A leucine lies on a strand of the target with an acidic residue two places away on either side, a patch of hydrocarbon set amid negative charge. The target is a DUF1827 family protein from Latilactobacillus, possibly a single domain of it, and the binder is an antibody Fv.

Target sequence: MRLINITNSYHRLVTQQLATTKADYVSVYSLGKTTVLFTRSSKTREILLKNDKRHIQQAEIDFVLKELVDIDSTDDVEILNDGSLVEITIPTPSTTAS

Starting Fv: VH: QVQLQESGAEVMKPGASVKISCKATGYKFTKYWMEWVKQRPGHGLEWIGEIDPGKGTAYYNEKFKGKATFTADTSSNTAYMQLSSLTSEDSAVYYCARFTASGLYWGQGTTLTVSS VL: DIELTQSPATLSVTPGDSVSLSCRASQSVSTKLHWYQQKSHESPRLLIKYISRRNSGIPSRFSGSGSGTDFTLSINSVETEDFGMYFCQQQYSNPITFGGGTKLEIK

Predicted starting complex, target first:
């Protein structure tokens, strides 16, 4: 599996996400046919996985957590799995937005 | 098991300062932001601000800048909020709350009464 | 700031009644909308997270629904221990904001 940065193709979504969430950083990736939205703020890192054709696989979830977030066994991770849409939230105090 | 134990109720005179403590147990204190919330009848719940306990970085709601000051002591796993120049408007219940991915985990609250 | 407006301010009901509490956000909060119960002289208790997911140990008579800016907490067949304050909270963006609350009281 491989993440391909496609942020430039999603400039409207990125601009809207930055404005509405007041995030430090927003990026978009393709993981095969799965689209990955990464949003980083001072309090959270958020990953949204979406696939229009099938359910998100556990291997995709595990891969994005490994590649986009440095998680250890003590991290509080919330995963809202809605089949073709998965939302992952990781709280982090490591970087401030302002 | 996670617990946030706040300091006991305070009765203060106008113009004084007070420091409310929030002792955290059952989790890694520096991994989570600590939130502070004010509750008054008729004004509901108001977010005062937050502190990163590991770095000591604090952010304040504009309404409370100059009123509240946050600190954290990682050796005792205790967060503190100091309120300065107390007035009757500062009489409230004050909560510390751990920020989590699934909402807030609340302390038991500290009642502050400011009376002349 | 994202304003959360709850209605009604007070619901007076008899045990066994079913009720719905409204929370409206001034702009989208995505899925980051949570519901709390607060009884007199107690700290808030998390009921519903992410709009519709019951927290561990919360009875099935509590449910949440909605999307975007309109959210509802429903209580099917209110029990005597359910009386108290209910409020919504968003953590989509800072500042964290809360609804003004709905008081559920015995008729």
């Amino acid at each position: 599996m491989r993440l391909i940065n496609i942020t430039n193709s999603y400039h409207r979504l990125v601009t809207q996400q930055l404005a509405t969430t007041k995030a430090d950083y927003v990026s978009v990736y393709s993981l095969g046919k799965t689209t990955v939205l990464f949003t980083r703020s001072s309090k959270t890192r958020e990953i949204l996985l979406k696939n229009d054709k099938r359910h998100i696989q556990q291997a995709e979830i595990d891969f994005v957590l490994k590649e986009l977030v440095d998680i250890d066994s003590t991290d509080d991770v919330e995963i809202l799995n809605d089949g073709s849409l998965v939302e992952i939230t990781i709280p982090t105090p490591s970087t401030t937005a302002s | 098991q996670v617990q946030l134990q706040e300091s006991g109720a305070e009765v203060m005179k106008p113009g004084a300062s007070v420091k409310i403590s929030c002792k955290a147990t059952g989790y890694k204190f520096t991994k989570y932001w600590m939130e502070w919330v004010k509750q008054r009848p008729g004004h509901g719940l108001e977010w005062i601000g937050e502190i990163d306990p590991g770095k000591g970085t604090a952010y304040y709601n504009e309404k409370f800048k100059g009123k509240a000051t946050f600190t954290a002591d990682t050796s005792s796993n205790t967060a503190y909020m100091q309120l300065s120049s107390l007035t009757s408007e500062d009489s409230a219940v004050y909560y510390c709350a751990r920020f989590t991915a699934s909402g807030l985990y609340w302390g038991q609250g500290t009642t502050l009464t400011v009376s002349s | 700031d994202i304003e959360l407006t709850q209605s009604p301010a007070t619901l007076s009901v008899t045990p066994g009644d079913s009720v719905s509490l409204s929370c409206r956000a001034s702009q989208s909060v995505s899925t980051k909308l949570h519901w709390y119960q607060q009884k007199s002289h107690e700290s808030p208790r998390l009921l519903i997270k992410y709009i519709s997911r019951r927290n561990s140990g919360i009875p099935s008579r509590f449910s949440g629904s909605g999307s975007g800016t309109d959210f509802t907490l429903s209580i099917n067949s209110v029990e005597t221990e359910d009386f108290g304050m209910y409020f919504c909270q968003q953590q989509y963006s800072n500042p964290i904001t809360f609804g003004g609350g709905t008081k559920l009281e015995i008729k």

Every structure and binding effect here, however plausible, is computed and has not been measured. Numbering runs sequentially along each chain and follows no antibody scheme. Binder residues carry VH or VL, and residues without a prefix belong to the target.

The first variant is VH Lys31→Tyr / VL Tyr50→Ile, in CDR-H1 and CDR-L2. The starting design has no reliable pose, so neither old residue has a known partner. Due to these edits, the predicted interaction is undermined. The variant cannot be placed with confidence either, leaving no contacts to explain the decline.

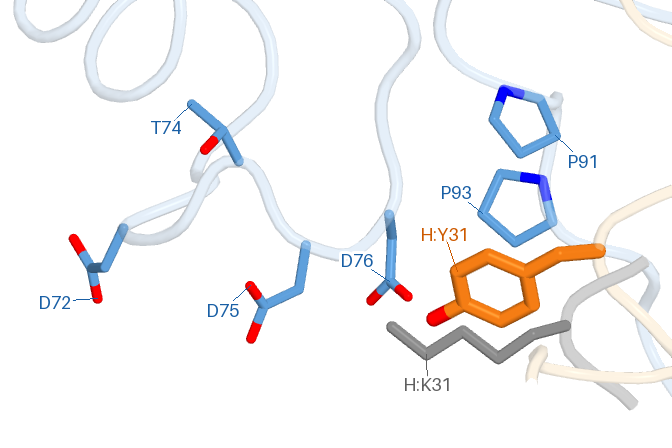
VH Lys31→Tyr near Asp72, Thr74, Asp75 and Asp76, with the old side chain in gray, the new one in orange and the target's residues in blue. Each close-up shows one of several predicted models, with close polar atoms joined by dashes; the text counts only contacts that most of the models share.

Again from the start, VH Phe99→Gln / VL Tyr92→His puts more polar groups in place of aromatic rings in CDR-H3 and CDR-L3, neither of which has assignable contacts. Predicted affinity for the target is lower than for the starting design. The pose stays unresolved, and the cause with it.

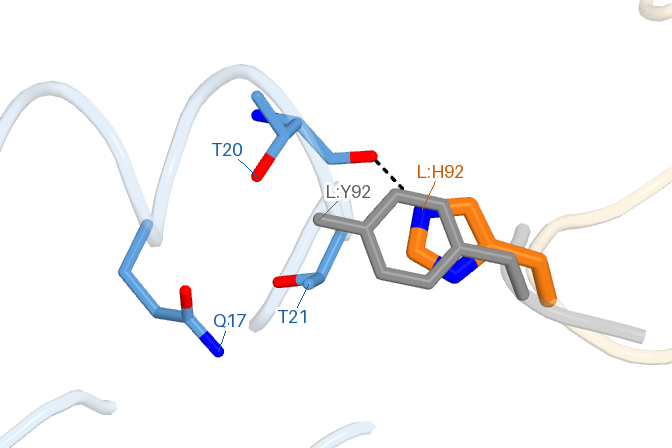
VL Tyr92→His with Gln17, Thr20 and Thr21.

VH Phe99→Tyr / VL Thr31→Ser / VL Lys32→Tyr adds a hydroxyl in CDR-H3 and takes a methyl group and a positive charge out of CDR-L1. What the old residues touch is still unknown. As for this trio, the binder is expected to bind worse. No trustworthy pose emerges, and the starting design stays.

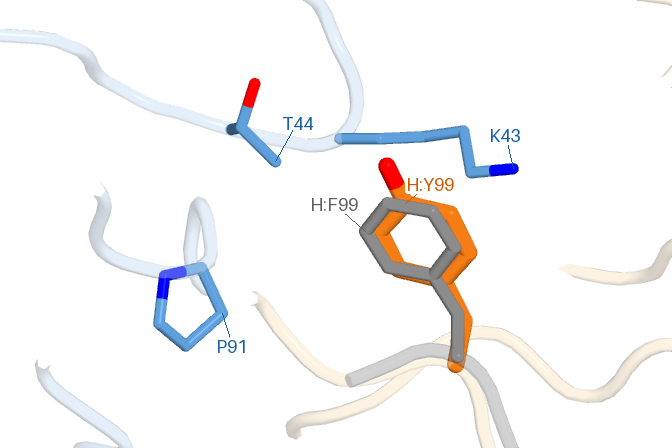
VH Phe99→Tyr with Lys43, Thr44 and Pro91.

VH Ala58→Thr / VL Thr31→Asn changes CDR-H2 and CDR-L1 of the same unplaced Fv. With these edits, computed binding comes out stronger than for the start, and the variant becomes the best design so far. It has a defined pose, in which VL Asn31 hydrogen-bonds to Glu87 on a target strand and VH Thr58 makes no lasting contact. An amide reaches farther than the threonine hydroxyl and is a good donor to a carboxylate. That makes VL Asn31 the likelier contributor, although an indirect effect of VH Thr58 remains possible.

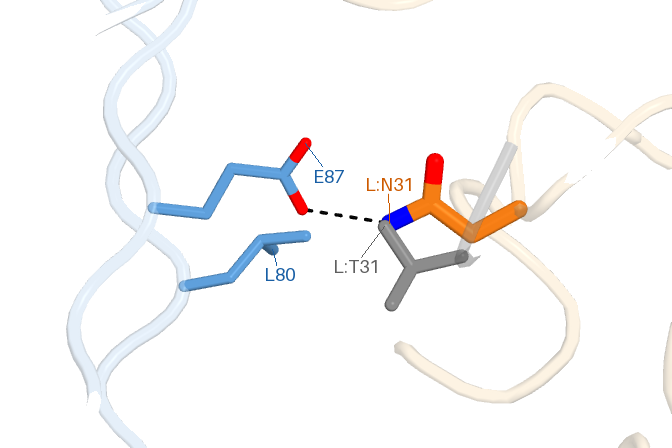
VL Thr31→Asn with Leu80 and Glu87.

With both edits carried forward, the next variant is VH Asp52→Asn / VH Ala101→Gly. In CDR-H2, VH Asp52 rests against Ser94, in the loop near the target's C-terminus, and hydrogen-bonds to it. In CDR-H3, VH Ala101 touches Thr89 on a strand. The interface after these edits is predicted to be far less stable, and no dependable pose survives. A neutral amide may accept the serine's hydrogen bond less well, while glycine gives up a methyl contact and loosens the loop. Either could be responsible.

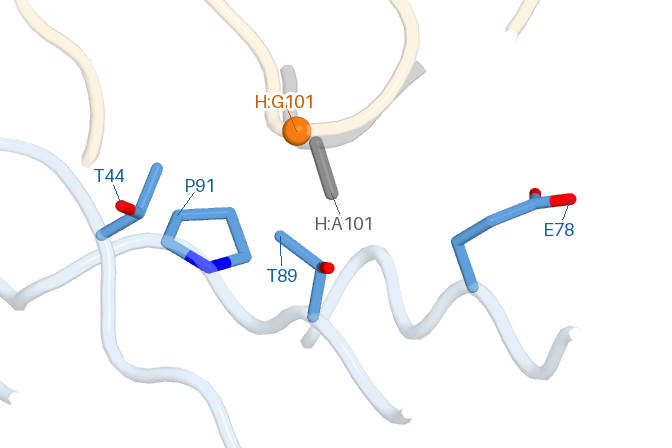
VH Ala101→Gly with Thr44, Glu78, Thr89 and Pro91.

VH Phe99→Leu / VL Tyr50→Glu replaces two contacting rings. VH Phe99 lies against Lys43 and Thr44, and VL Tyr50 covers Glu78 and Leu80, the leucine between the two acids. Due to this pair, the modelled interaction is severely undermined, and the Fv can no longer be placed. A glutamate at VL position 50 would cover Leu80 poorly and bring like charge up to Glu78. That is a reasonable explanation, though the VH edit may share in the loss.

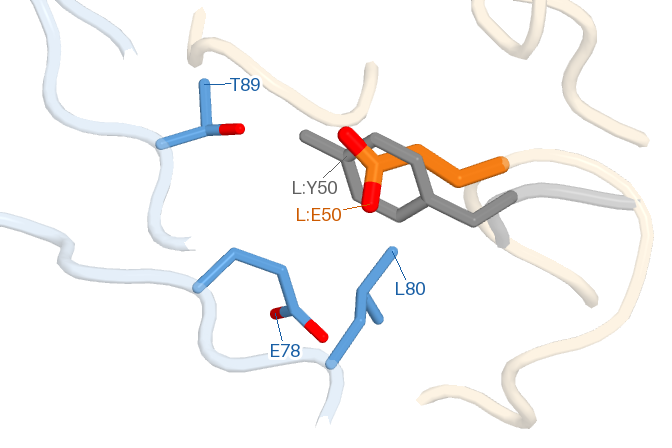
VL Tyr50→Glu, laid onto the earlier design's pose, with Glu78, Leu80 and Thr89.

VL Tyr50→His / VL Arg53→Gly is confined to CDR-L2. Alongside the tyrosine's contacts with Glu78 and Leu80, VL Arg53 forms a salt bridge with Glu78, hydrogen-bonds to the Ile79 backbone and leans on Leu80. Predicted affinity is far lower than for the best design so far, and the pose becomes uncertain. Arginine offers both a charge and a long aliphatic stem, which suits this mixed surface. Glycine supplies neither, and the smaller histidine ring probably cannot make up the difference.

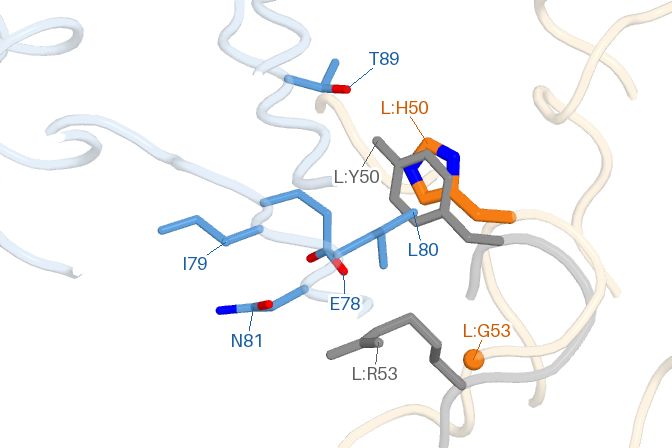
VL Tyr50→His / VL Arg53→Gly with Glu78, Ile79, Leu80, Asn81 and Thr89.

In VH Asp52→Lys / VH Lys55→Phe / VL Lys32→Tyr, the old residues play different parts. VH Asp52 bonds to Ser94, VH Lys55 only grazes Ser94 and Thr95, and VL Lys32 forms salt bridges with both Glu46 and Glu87. As for these edits, the binder ends up binding far worse in the prediction, with no credible pose. Tyrosine cannot balance two carboxylates, and lysine cannot accept the hydrogen bond that VH Asp52 did, so there are at least two plausible causes.

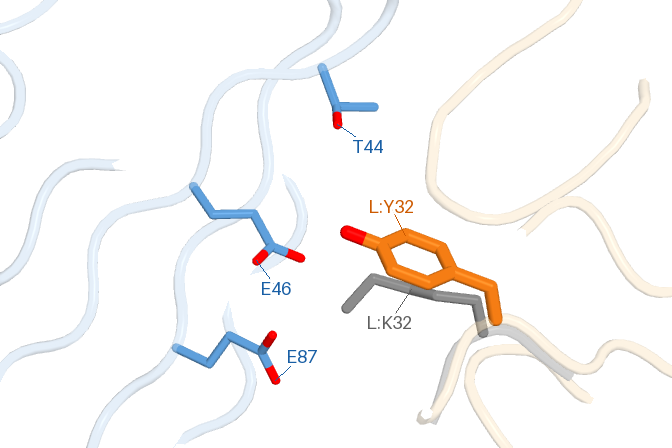
VL Lys32→Tyr, laid onto the earlier design's pose, with Thr44, Glu46 and Glu87.

VH Tyr32→His / VL Tyr92→Leu exchanges two tyrosines for smaller residues. VH Tyr32, in CDR-H1, sits against Pro91, and VL Tyr92 hydrogen-bonds to the backbone of Thr20 in a target helix. With this pair, computed binding comes out much stronger than for the best design so far, and both edits are kept. VH His32 now meets Asp76, while VL Leu92 just brushes Lys43. Elsewhere, VH Lys28 gains contact with Thr74 and VH Lys55 bonds to the Ser94 backbone. The smaller side chains may let the Fv settle more closely along the target's loops, but their separate shares are unknown.

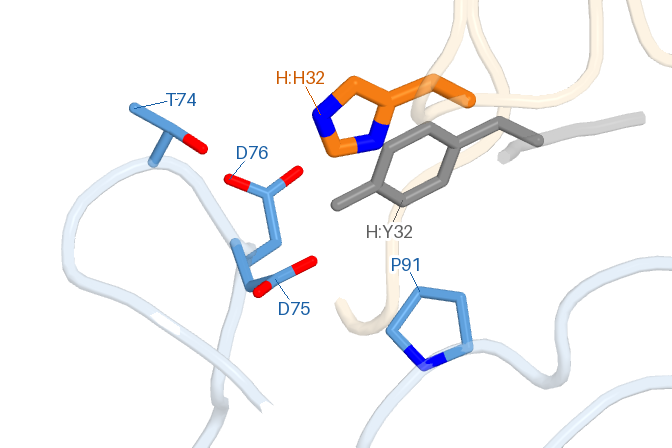
VH Tyr32→His with Thr74, Asp75, Asp76 and Pro91.

On that new base, VH Phe99→Ala / VH Ala101→Val / VL Ile96→Val redistributes bulk in CDR-H3 and CDR-L3. VH Phe99 contacts Lys43, Thr44 and Pro91, VH Ala101 contacts Glu78, Thr89 and Pro91, and VL Ile96 touches Lys43. The interface after these edits is predicted to be more stable, making this the best design so far.

VH Val101 nestles among Asp76, Val77, Glu78, Thr89, Ile90 and Pro91, and its backbone hydrogen-bonds to Asp76. VH Ala99 only skims Asp76, and VL Val96 only skims Lys43. Other contacts appear, from VH Lys31 to Thr74, VH Thr57 to the Thr95 backbone and VH Ser102 to Glu78. The branched valine seems to fill space that alanine left open, perhaps helped by removal of the nearby phenyl ring, though none of the three edits is tested alone.

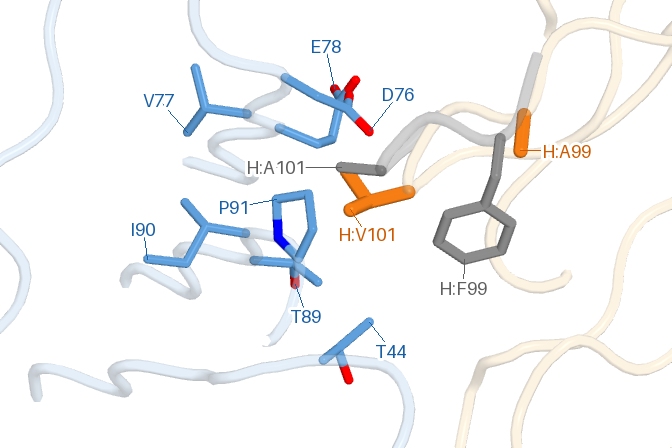
VH Ala101→Val / VH Phe99→Ala with Thr44, Asp76, Val77, Glu78, Thr89, Ile90 and Pro91.

From there, VH Ser102→Asp / VL Lys32→Gln alters two partners of target glutamates. VH Ser102 hydrogen-bonds to Glu78, and VL Lys32 still bridges Glu46 and Glu87. Due to these edits, the predicted interaction is badly undermined, and the pose is no longer reliable. Both make the binder more negative opposite an acidic surface. Aspartate probably repels Glu78, and glutamine can donate hydrogen bonds but leaves the glutamate pair without a countercharge.

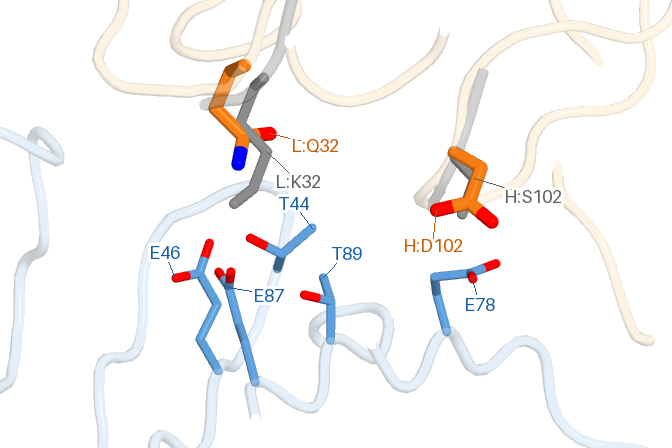
VL Lys32→Gln / VH Ser102→Asp, laid onto the earlier design's pose, with Thr44, Glu46, Glu78, Glu87 and Thr89.

Next is VH Lys28→Thr / VL Arg53→Lys / VL Asn55→Ala. VH Lys28 touches Thr74, VL Arg53 now lies over Leu80 with its salt bridge going to Asp82, and VL Asn55 has no steady partner. Predicted affinity is lower than for the best design so far. VL Lys53 stays on Leu80 but pairs with Glu78 instead, VH Thr28 hardly reaches Thr74, and VL Ala55 remains out of contact. The links from VH Lys31 to Thr74 and from VL Gln27 to Lys22 also disappear, suggesting a small shift across the interface.

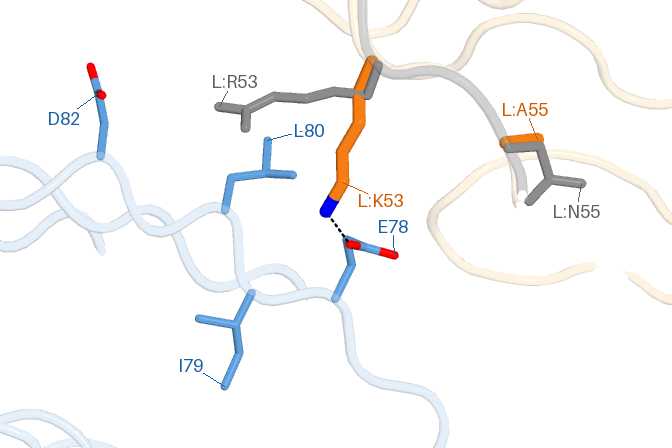
VL Arg53→Lys / VL Asn55→Ala with Glu78, Ile79, Leu80 and Asp82.

VL Arg53→Lys / VL Asn55→Ala repeats the two VL edits with VH left intact, again replacing the partner of Leu80 and Asp82 and a noncontacting asparagine. As for this pair, the binder is expected to bind worse than the best design so far. VL Lys53 again touches Leu80 and turns to Glu78. VH Lys31 loses Thr74, and VL Ser28 loses its hydrogen bond to the Thr20 backbone. The decline therefore does not require the edit at VH position 28.

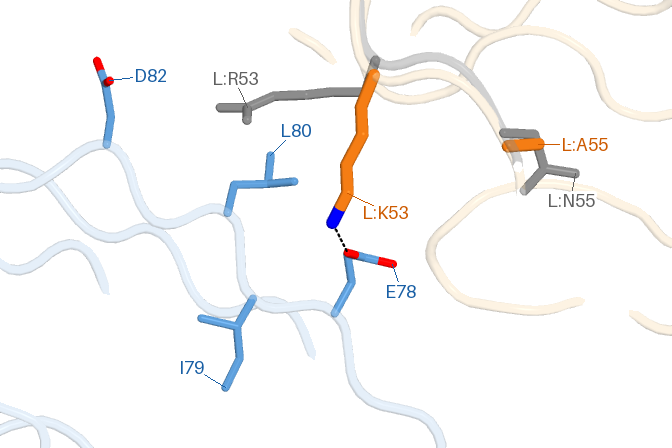
VL Arg53→Lys / VL Asn55→Ala with Glu78, Ile79, Leu80 and Asp82.

VH Lys28→Thr / VL Arg53→Lys leaves VL Asn55 alone and changes the residues facing Thr74 and the Leu80 and Asp82 patch. With these edits, modelled binding comes out weaker than for the best design so far. VH Thr28 has only a glancing contact with Thr74, and VL Lys53 pairs with Glu78, this time without Leu80. Although never made alone, VL Arg53→Lys is common to all three of these variants, and each loses the Asp82 bridge. Positive charge alone seems insufficient here, perhaps because arginine's reach and flat guanidinium span Leu80 to Asp82 better.

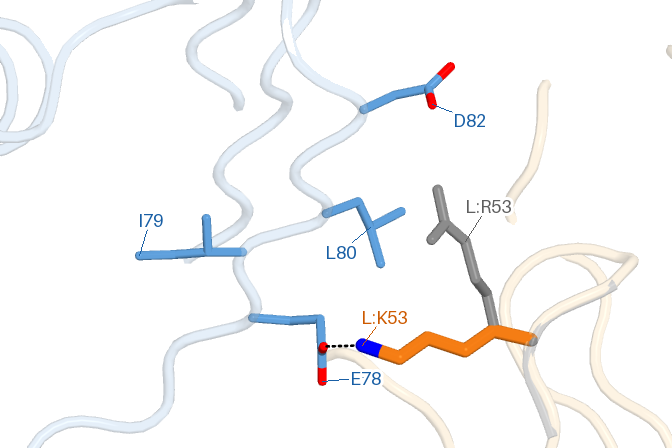
VL Arg53→Lys with Glu78, Ile79, Leu80 and Asp82.

VH Trp33→Ala / VL Arg54→Leu / VL Asn55→Ala removes a large CDR-H1 ring that rests against Ser94 and changes two CDR-L2 residues with no consistent target contact. The interface after these edits is predicted to be about as stable as before, and the best design so far is retained. None of the new residues holds on to the target. VH Thr57 moves from Ser94 and the Thr95 backbone to Thr96, and VL Asn94 gains close contact with Lys43. The tryptophan's contact appears dispensable, possibly because the target's terminal loop can rearrange.

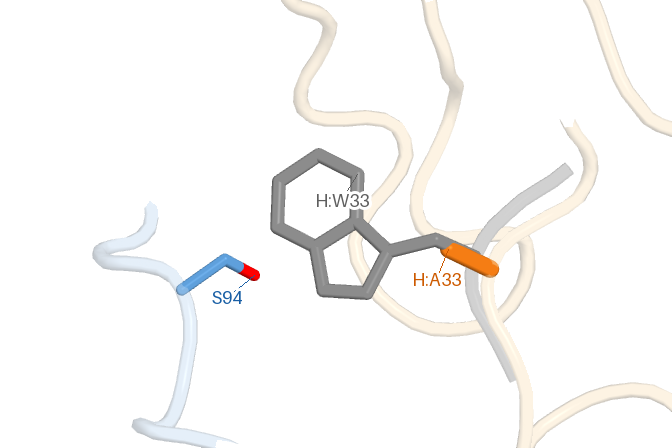
VH Trp33→Ala with Ser94.

VH Lys31→Arg / VL Leu92→Arg / VL Ser93→Leu acts on separate parts of the site. VH Lys31 lies along Thr74 and Asp75 and forms a salt bridge with the aspartate. VL Leu92 has by now settled against Thr21 and Lys22, and VL Ser93 lightly touches Lys22 and Lys43. Due to these edits, the computed interaction is greatly undermined.

VH Arg31 merely grazes Asp72, Ser73 and Asp75, with no salt bridge. VL Arg92 bonds to the Thr20 backbone, VL Leu93 meets Lys22, and VL Arg53 gains a bridge to Glu78. However, VH Lys28 loses Thr74, and both VH Trp33 and VH Lys55 lose their links to Ser94. The bulkier residues may pry VH away from the target's loops, though no one edit can be blamed.

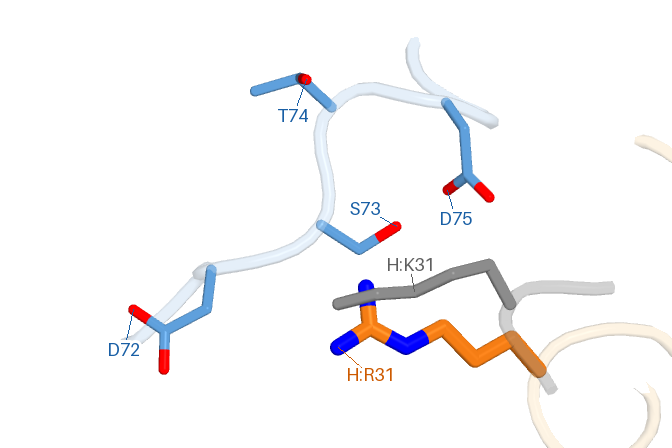
VH Lys31→Arg with Asp72, Ser73, Thr74 and Asp75.

The best design overall is the one reached with VH Phe99→Ala / VH Ala101→Val / VL Ile96→Val, which also carries VH Tyr32→His / VH Ala58→Thr / VL Thr31→Asn / VL Tyr92→Leu. It is predicted to bind far better than the start, through a confidently modelled interface.

Final Fv: VH: QVQLQESGAEVMKPGASVKISCKATGYKFTKHWMEWVKQRPGHGLEWIGEIDPGKGTTYYNEKFKGKATFTADTSSNTAYMQLSSLTSEDSAVYYCARATVSGLYWGQGTTLTVSS VL: DIELTQSPATLSVTPGDSVSLSCRASQSVSNKLHWYQQKSHESPRLLIKYISRRNSGIPSRFSGSGSGTDFTLSINSVETEDFGMYFCQQQLSNPVTFGGGTKLEIK

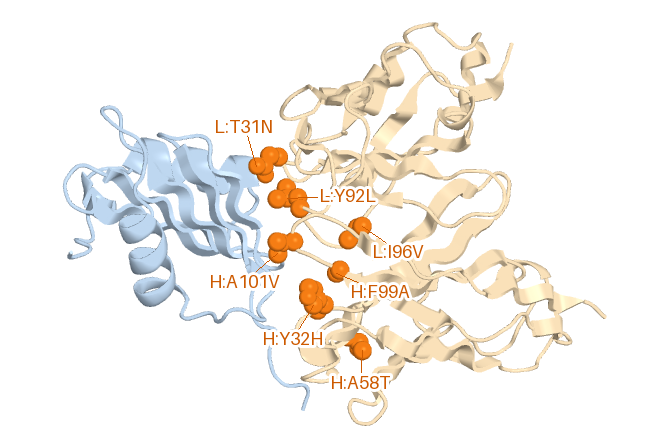
The whole final complex, with the target in pale blue, the binder in pale orange and the side chains that differ from the start as orange spheres.

For this target, the predictions favor positive charges and hydrogen-bond donors facing the acidic strands. That means lysine at VL 32 for Glu46 and Glu87, asparagine at VL 31 for Glu87, and serine at VH 102 with framework VL Lys49 for Glu78. Leu80 is best covered by VL Tyr50 and VL Arg53, with the arginine extending to Asp82. A compact, branched hydrophobic residue at VH 101 suits the surface around Val77, Thr89, Ile90 and Pro91, in company with a small residue at VH 99.

Around this center, the favored design sets VH Lys28, VH Lys31 and VH His32 along the loop from Thr74 to Asp76, and gives Ser94 polar partners in VH Asp52, VH Lys55 and VH Thr57. VH Glu50 and VL Asn94 meet Lys43, and VL Leu92 lies against Thr21 and Lys22. VH Trp33, VL Arg54 and VL Asn55 appear to tolerate change.

The predictions argue against placing acids near Glu78, neutralizing VL Lys32, replacing VL Tyr50 or VH Asp52, and treating lysine and arginine as interchangeable at VL 53 or VH 31. Each of these preferences is inferred from edits made in combination.